A nanobody against a gamma-butyrobetaine hydroxylase-like domain

The nanobody covered a surface made mostly of strands and adjoining loops on its target, a bacterial gamma-butyrobetaine hydroxylase-like N-terminal domain-containing protein. This surface offered a phenylalanine, a nearby aspartate, several small or hydrophobic side chains, and a stretch of backbone open to hydrogen bonding.

Target sequence: MKITTISIFMSDLAIAWDDQTSGVIELKKLRKLCPCAFCSGEKDVFGNVYKGKRTLSENSYRLLRFEKVGLYGIRLFWADGHHDGIYTYEMLKSLTENEN

Starting nanobody: QVQLQESGGGLVQAGGSLRLSCTTSGRIDEFFLMSWFRQAPGEEREFVGAILLVGSKADYADSVKGRFTISRDNAKNTFYLQMNSLKTEDTAVYYCAAIPLETDSWPNEPDYWGQGTQVTVSS

The predicted pose of the binder on its target:
């Protein structure tokens, strides 16, 4: 599965895939679901999950750019400086809303 | 190869309106995103607005929000830029540009460009 085109558009990331499907993902949703350890949380000693993230601002939801990572995903670069998350193509596909 | 051709430019007084057209040689449903840009003499080309064909959302530069509207007519293979409440600073050559669905457009630069149409707004 490959991305054939991708664009940051308003508050969305828009993606077209090689299976001729396309859709959008809200940037806020992408930030809230950031898969990095810091955002997703790691705390297993007491069964509690404490998320080690900075205070979010408007810039936390503003996407500046993205880069390919291997053949399997992209890294997102946010305006607050956060760039730790690598989003797999499978994750992006599952989050993409189909047209209609 | 897809060709884009702008039309509808001209001279208009400030406060007036103009509607630009961008006619494509290809089908509109083969595009991912259509954009309008403008370039004033001695300036860099600047983004005006775009329409994302997935979901039909449109976005605009802050300088034109509320005054300019992008639309399309799929039957005529044409995109439009409706420009209202025109200002002298809107004077520029206006270009339409397109990104097709089936391309590796990772830098998100348009693959296809029109030749431009002059818009002149007099005070």
């Amino acid at each position: 599965m490959k991305i054939t085109t991708i664009s940051i558009f308003m508050s969305d990331l828009a993606i077209a895939w090689d299976d001729q499907t396309s859709g959008v993902i809200e940037l806020k949703k992408l930030r809230k679901l950031c898969p990095c350890a810091f955002c997703s949380g790691e705390k297993d000693v007491f069964g509690n999950v404490y998320k080690g993230k900075r205070t979010l601002s408007e810039n936390s939801y503003r996407l500046l750019r993205f880069e390919k990572v291997g053949l399997y995903g992209i890294r997102l670069f946010w305006a607050d400086g956060h760039h730790d998350g690598i989003y797999t193509y499978e994750m992006l596909k599952s989050l993409t809303e189909n047209e209609n | 190869q897809v060709q884009l051709q702008e039309s509808g430019g001209g001279l208009v007084q400030a406060g007036g309106s103009l509607r630009l057209s961008c006619t494509t040689s290809g089908r509109i449903d083969e595009f991912f995103l259509m954009s309008w840009f403008r370039q004033a003499p001695g300036e860099e080309r600047e983004f005006v607005g775009a329409i994302l064909l997935v979901g039909s959302k449109a976005d605009y530069a802050d300088s034109v929000k509320g005054r300019f509207t992008i639309s399309r007519d799929n039957a005529k293979n044409t995109f439009y830029l409706q420009m209202n409440s025109l200002k002298t600073e809107d004077t520029a050559v206006y270009y339409c540009a397109a990104i097709p669905l089936e391309t590796d457009s990772w830098p998100n630069e348009p693959d296809y460009w029109g030749q431009g149409t002059q818009v002149t707004v007099s005070s």

All structures here were computed, and every binding outcome was predicted from a modelled interface rather than measured. Residues are numbered sequentially along each chain, without an antibody numbering scheme.

At the start, binder Leu33 in CDR1 and Ala50, Leu52, Lys57 and Asp59 in CDR2 surrounded target Phe9. Binder Phe32 lay across the target strands carrying Thr5 and Ala14, while CDR3 reached target Thr4 and the patch around Phe66. Each mutant was made from the running best, initially this design, and was carried forward only if predicted binding improved.

Mutant 1. Binder Lys57, which touched target Phe9 and formed a salt bridge with Asp12, was changed to Arg. Predicted binding was reduced. Arginine kept the salt bridge but exchanged Phe9 for target Val24, and binder Phe32 lost target Ile6 and Ser7. Preserving the charge was apparently not enough to preserve the fit.

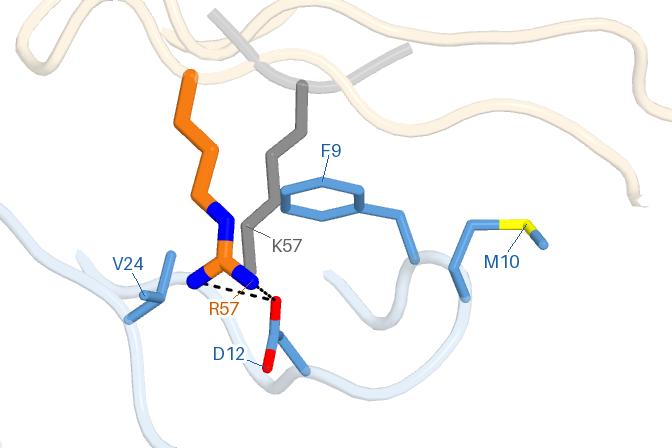
Lys57 to Arg, with the old side chain in gray, the new one in orange, and target Phe9, Met10, Asp12 and Val24 in blue. Dashes in these pictures mark polar contacts in a single prediction; the text goes by what most predictions agree on, which may be fewer bonds.

Mutant 2. Leu52 to Asp and Asp59 to Ser were made together in CDR2. Both original residues touched target Phe9, with the leucine also meeting Ala14 and the aspartate Met10. The predicted loss was large, and the nanobody could not be placed reliably. Burying a carboxylate against nonpolar groups was a plausible cause, though the replacements were not separated.

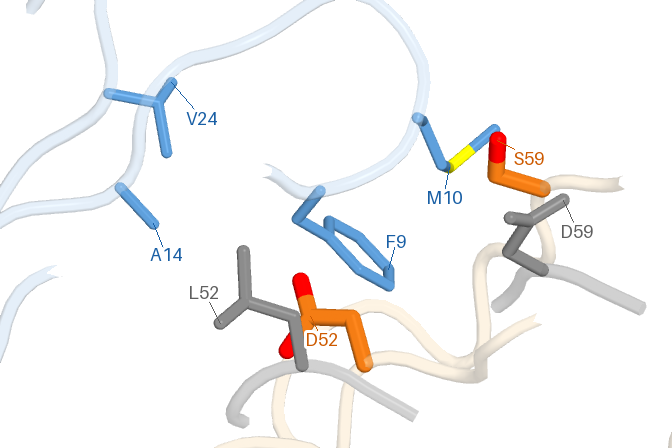
Leu52 to Asp and Asp59 to Ser, with target Phe9, Met10, Ala14 and Val24.

Mutant 3. Glu102 to Arg reversed the charge of a CDR3 residue that had no consistent target contact. Predicted binding improved, and this mutant became the running best. The arginine rested against target Thr4. That contact may have helped, as may a positive charge in the neighbourhood of target Asp18 and Asp19, although no salt bridge appeared.

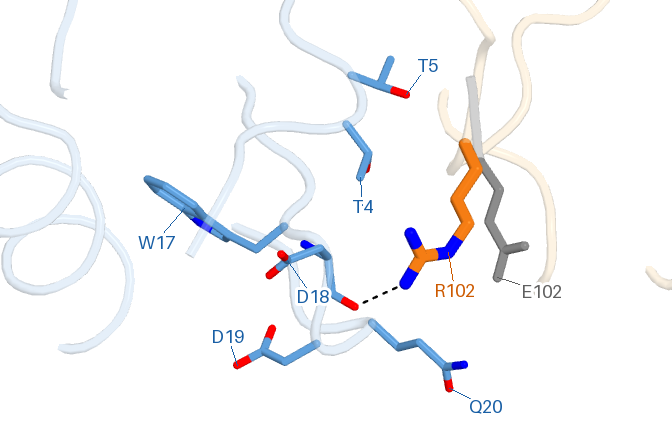
Glu102 to Arg, with target Thr4, Thr5, Asp18 and Asp19 among the residues drawn.

Mutant 4. Binder Leu33, which touched target Phe9, became Ile, and binder Leu101, whose backbone hydrogen-bonded to target Thr4 and Thr5, became Lys. The pair gave a predicted gain and joined Arg102 in the running best. Both positions kept their contacts and Lys101 added target Ala16, although binder Phe32 lost target Ser7. Either a better fit at Phe9 or lysine's longer reach could have been responsible.

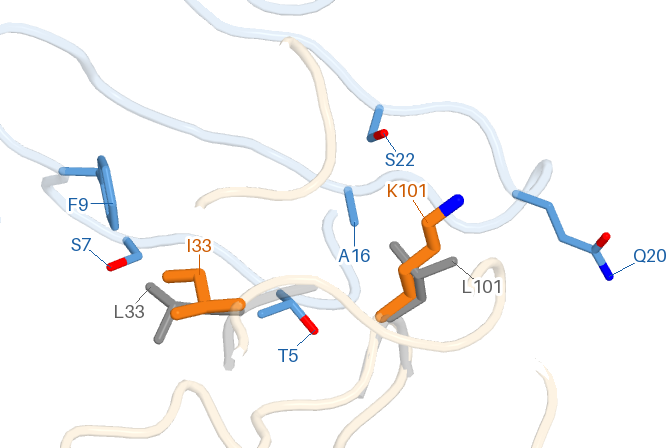
Leu101 to Lys and Leu33 to Ile, with target residues including Thr5, Ser7, Phe9 and Ala16.

Mutant 5. Val54 to Ile in CDR2 was paired with Thr103 to Leu in CDR3. The valine had touched target Ser22 and Gly23, and the threonine target Thr5. Predicted binding was reduced. Ile54 kept the same partners, but Leu103 only grazed target Thr4 and Thr5, and binder Arg102 lost Thr4, suggesting that the cost lay in CDR3.

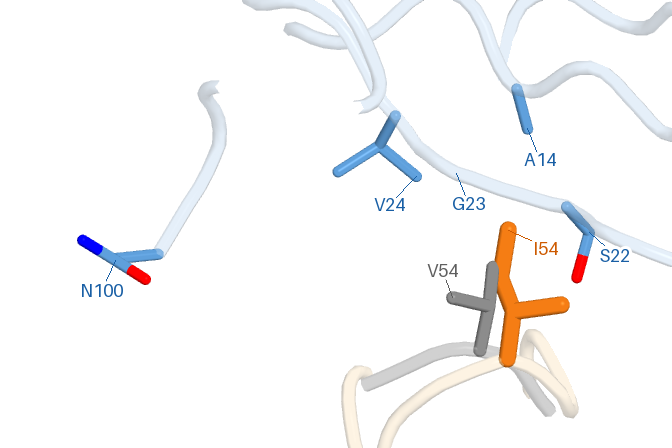
Val54 to Ile, with target Ala14, Ser22, Gly23 and Val24.

Mutant 6. Binder Phe32, spanning target Thr5, Ile6, Ala14, Ile15 and Ala16, became Leu, while binder Val54, beside target Ser22 and Gly23, became Pro. A predicted loss followed. Leu32 retained only Thr5 and Ala14, whereas Pro54 kept its partners and added target Glu99. Leucine probably covered the strands less well than the broad ring, though proline may have contributed.

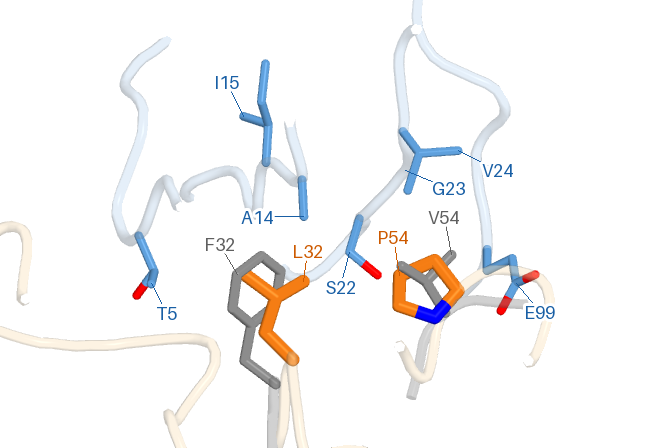
Phe32 to Leu and Val54 to Pro, with target Thr5, Ala14, Ile15, Ser22, Gly23 and Glu99.

Mutant 7. Ile28 to Thr in CDR1 and Asp104 to Ile in CDR3 altered residues with no lasting hold on the target. Predicted binding was greatly reduced. Thr28 stayed out of contact and Ile104 brushed target Thr4. Binder Arg102 lost Thr4, while binder Thr103 gained a backbone hydrogen bond to target Thr5, hinting at an unfavorable rearrangement of the loop.

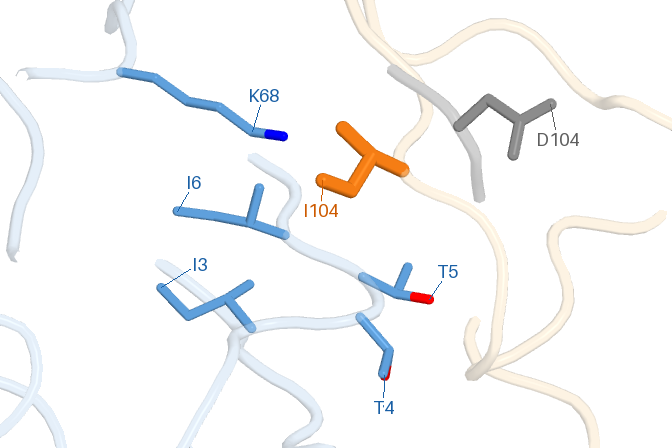
Asp104 to Ile, with the old binder laid onto the new pose and target Ile3, Thr4, Thr5, Ile6 and Lys68 drawn.

Mutant 8. Thr103 to Leu was made alone, replacing the binder threonine that lay against target Thr5. The result was a predicted loss. As in mutant 5, leucine made only glancing contact with target Thr4 and Thr5, and binder Arg102 left Thr4. The smaller threonine seemed to seat this stretch of CDR3 better.

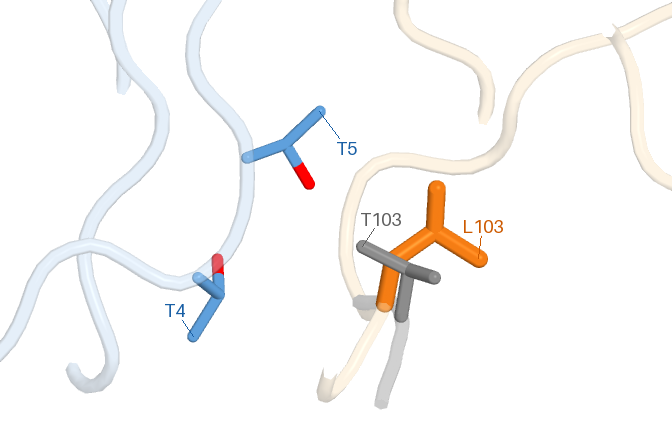
Thr103 to Leu, with target Thr4 and Thr5.

Mutant 9. Lys101 to Val came with Pro107 to Asn, both in CDR3. The lysine had touched target Ala16 and made backbone hydrogen bonds to Thr4 and Thr5; the proline had no regular partner. Predicted binding was essentially unchanged, so the running best stood. Val101 kept the backbone bonds without reaching Ala16. That contact may have been dispensable, or offset by new hydrogen bonds from binder Thr103 and Asn108 to target Thr5 and Ser7, respectively.

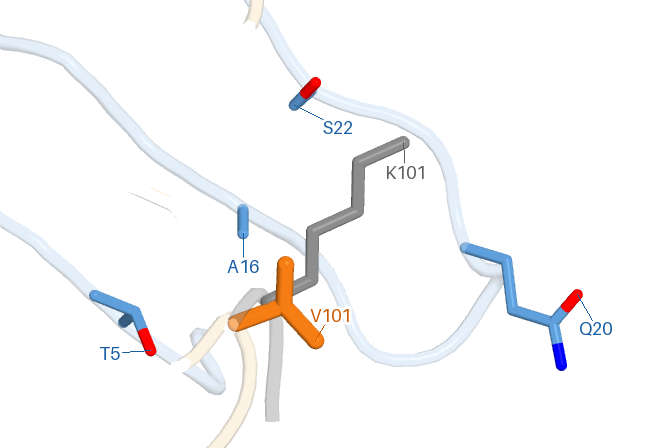
Lys101 to Val, with target Thr5, Ala16, Gln20 and Ser22.

Mutant 10. Binder Asp104, which had no persistent target contact, was changed to Ile on its own. Predicted binding was reduced. Isoleucine also stayed clear of the target, so the contacts did not explain the result. The larger loss in mutant 7 suggested that Ile28 to Thr had added a cost there.

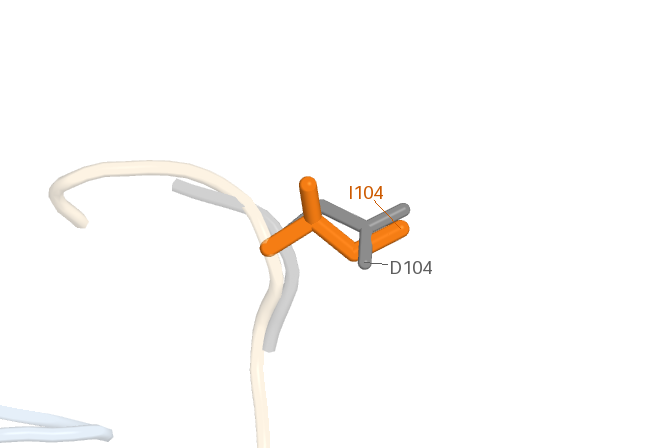
Asp104 to Ile, with no target residue near enough to be drawn.

Mutant 11. Binder Ala58, lightly touching target Phe9 and Met10, became Thr, and binder Pro107, without a stable contact, became Gly. There was no clear predicted gain or loss, and neither replacement was kept. Thr58 remained peripheral, Gly107 skimmed target Ile6, and binder Lys57 gained a hydrogen bond to target Ser11. Both replaced positions probably lay too near the margin to matter much.

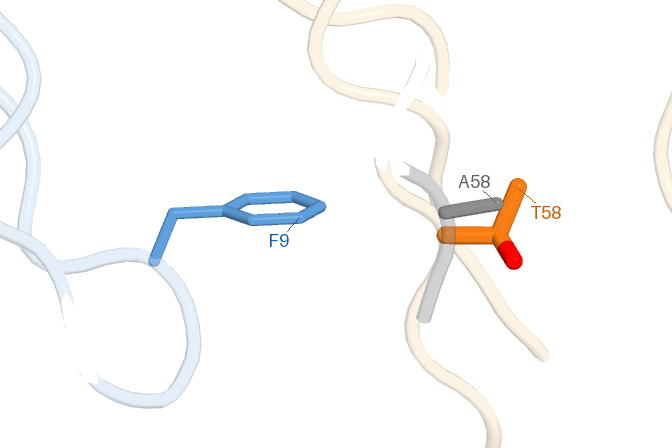
Ala58 to Thr, with target Phe9.

Mutant 12. Val54 to Ile was made alone, enlarging the binder side chain next to target Ser22 and Gly23. Predicted binding stayed about level, and valine was retained. Isoleucine met the same residues, so its extra carbon apparently added little. This supported Thr103 to Leu as the source of the loss in mutant 5.

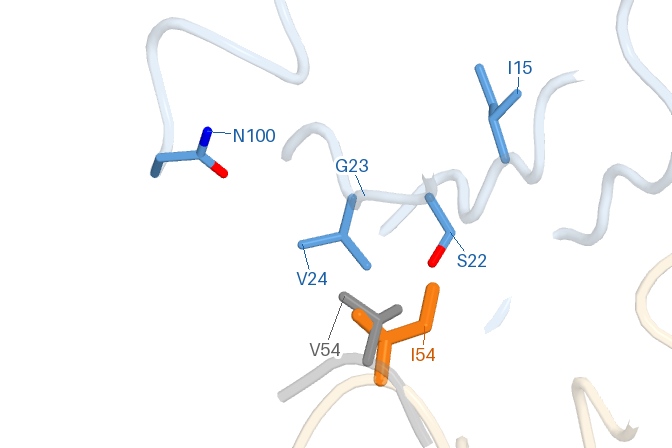
Val54 to Ile, with target Ile15, Ser22, Gly23 and Val24.

Mutant 13. Lys101 to Gln and Arg102 to Gly removed neighbouring positive charges from CDR3. Lys101 had backbone bonds to target Thr4 and Thr5 and touched Ala16, while Arg102 leaned on Thr4. Predicted binding fell sharply. Gln101 only grazed Thr5 and Ala16, and although Gly102 gained a backbone bond to Thr5, binder Pro100 and Thr103 both lost that residue. Glycine's flexibility or the missing charges may have unseated the loop, but neither replacement was isolated.

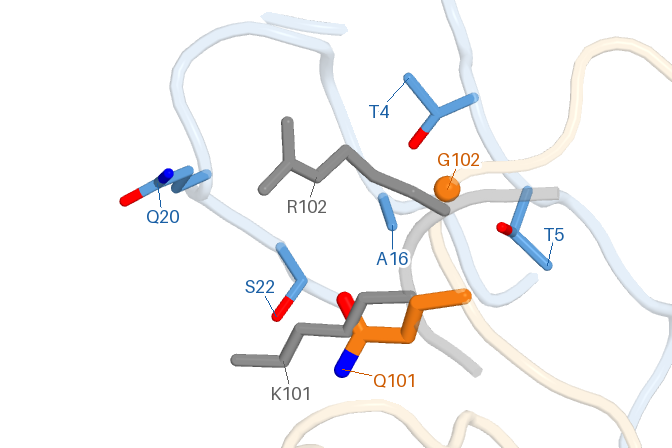
Lys101 to Gln and Arg102 to Gly, with target Thr4, Thr5, Ala16, Gln20 and Ser22.

Mutant 14. Binder Ile33, in contact with target Phe9, was changed to Phe. This brought a large predicted loss, with no dependable model of the complex. Aromatic rings can pair favorably, but this space probably suited an aliphatic side chain of about isoleucine's size.

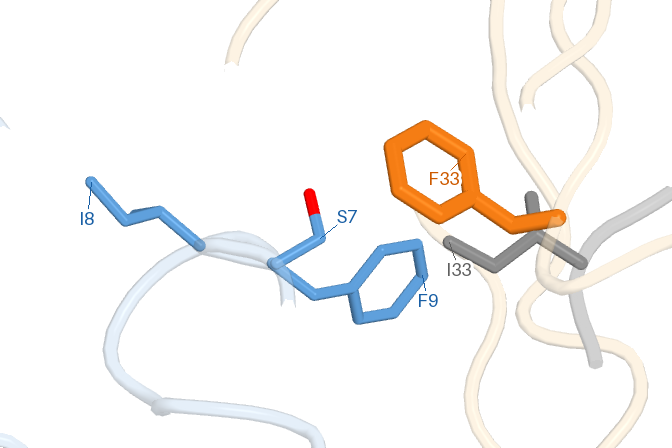
Ile33 to Phe, with target Ser7, Ile8 and Phe9.

Mutant 15. Leu52 to Ile moved the branch point of a binder side chain touching target Phe9 and Ala14. Predicted binding was strongly reduced. Isoleucine kept both partners, but binder Lys57 lost Phe9. Exact shape seemed to matter here, although so small a change in contacts did not fully explain the size of the loss.

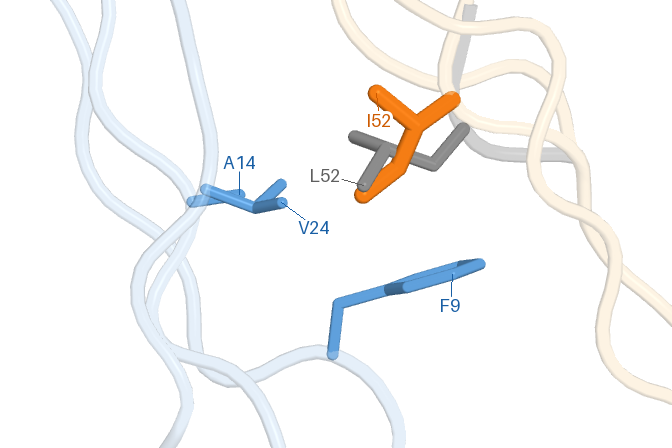
Leu52 to Ile, with target Phe9, Ala14 and Val24.

Mutant 16. Phe32 to Tyr was combined with Lys57 to Arg in the binder. The phenylalanine had covered target Thr5, Ile6 and Ala14 through Ala16, while the lysine touched target Phe9 and Met10 and paired with Asp12. The predicted loss was severe, and the binding arrangement became uncertain. Arg57 had cost less alone in the starting design, so tyrosine's hydroxyl may have added a penalty against this largely nonpolar patch.

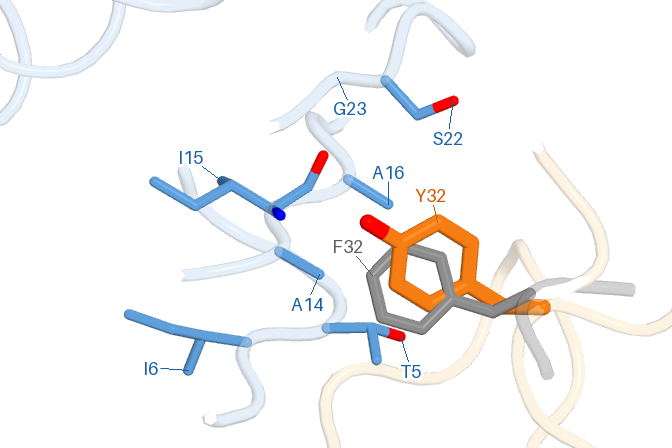
Phe32 to Tyr, with target Thr5, Ile6, Ala14, Ile15 and Ala16.

Mutant 17. Binder Ala50, whose methyl group met target Phe9, was changed to Val. Predicted binding dropped steeply, and no convincing placement on the target emerged. The existing arrangement probably left little room for a larger side chain beside the ring.

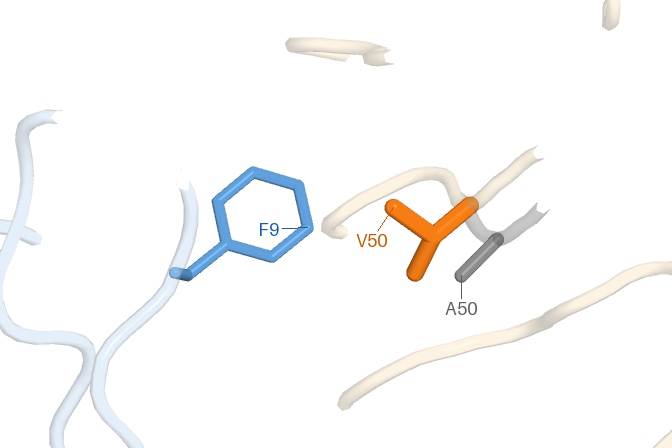
Ala50 to Val, with target Phe9.

Mutant 18. Ile33 to Thr and Ala50 to Pro changed binder residues that both touched target Phe9. A large predicted loss resulted, leaving the nanobody's position unresolved. Threonine brought polarity to a hydrophobic site, and proline may have distorted the backbone; either could have been the cause.

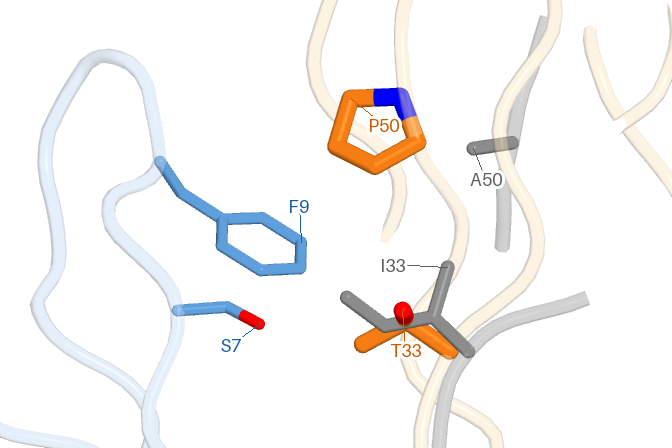
Ile33 to Thr and Ala50 to Pro, with target Ser7 and Phe9.

Mutant 19. Binder Ala50, lying against target Phe9, was changed to Trp. Predicted binding was reduced, though less than with valine. The nanobody shifted, with Trp50 meeting target Phe9 and Val24, and binder Phe37 and Phe47 reaching target Phe9 and Met10, respectively. Binder Leu52 left Phe9 and Ala14 for target Ser22. The bulky ring apparently forced a different fit whose new contacts only partly compensated.

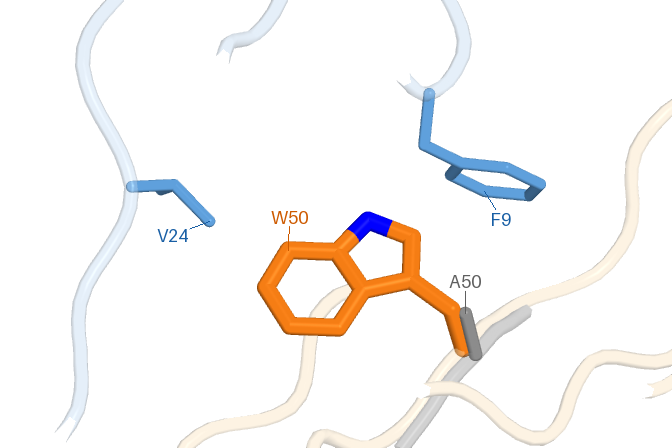
Ala50 to Trp, with the old binder laid onto the new pose and target Phe9 and Val24 drawn.

The overall best was mutant 4, carrying Leu33 to Ile, Leu101 to Lys and Glu102 to Arg. Its predicted binding was greatly improved over the start, and its interface was modelled with moderate confidence.

Final nanobody: QVQLQESGGGLVQAGGSLRLSCTTSGRIDEFFIMSWFRQAPGEEREFVGAILLVGSKADYADSVKGRFTISRDNAKNTFYLQMNSLKTEDTAVYYCAAIPKRTDSWPNEPDYWGQGTQVTVSS

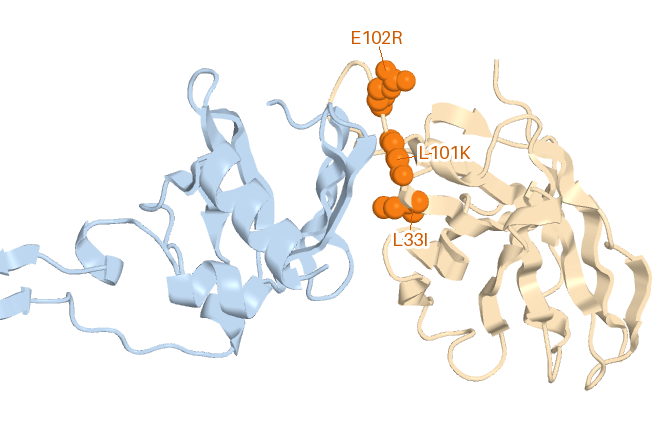
The whole final complex, with the target in pale blue, the binder in pale orange, and side chains that differ from the start as orange spheres.

Taken together, the predictions favored a closely fitted pocket around target Phe9. On the binder, this meant an aliphatic Ile33, a tiny Ala50 and specifically leucine at 52, with Asp59 alongside and Lys57 both touching the ring and pairing with target Asp12. Binder Phe32 supplied a broad, nonpolar ring across the strands. Binder Trp106 covered target Ile3, Ile6, Phe66, Lys68 and Ile74, but its importance was never tested.

Along target Thr4 and Thr5, the predictions favored backbone hydrogen bonds from binder positions 100 and 101, supported by Arg102 and the small, polar Thr103. Isoleucine was tolerated at binder position 54, as were the paired replacements involving 58, 107 and valine at 101. The predictions argued against enlarging Ala50, reshaping Leu52, or placing Phe at 33, Arg at 57 or Leu at 103. They also disfavored replacing Asp104 with Ile, so even a binder residue outside the contact surface could not be assumed free to change.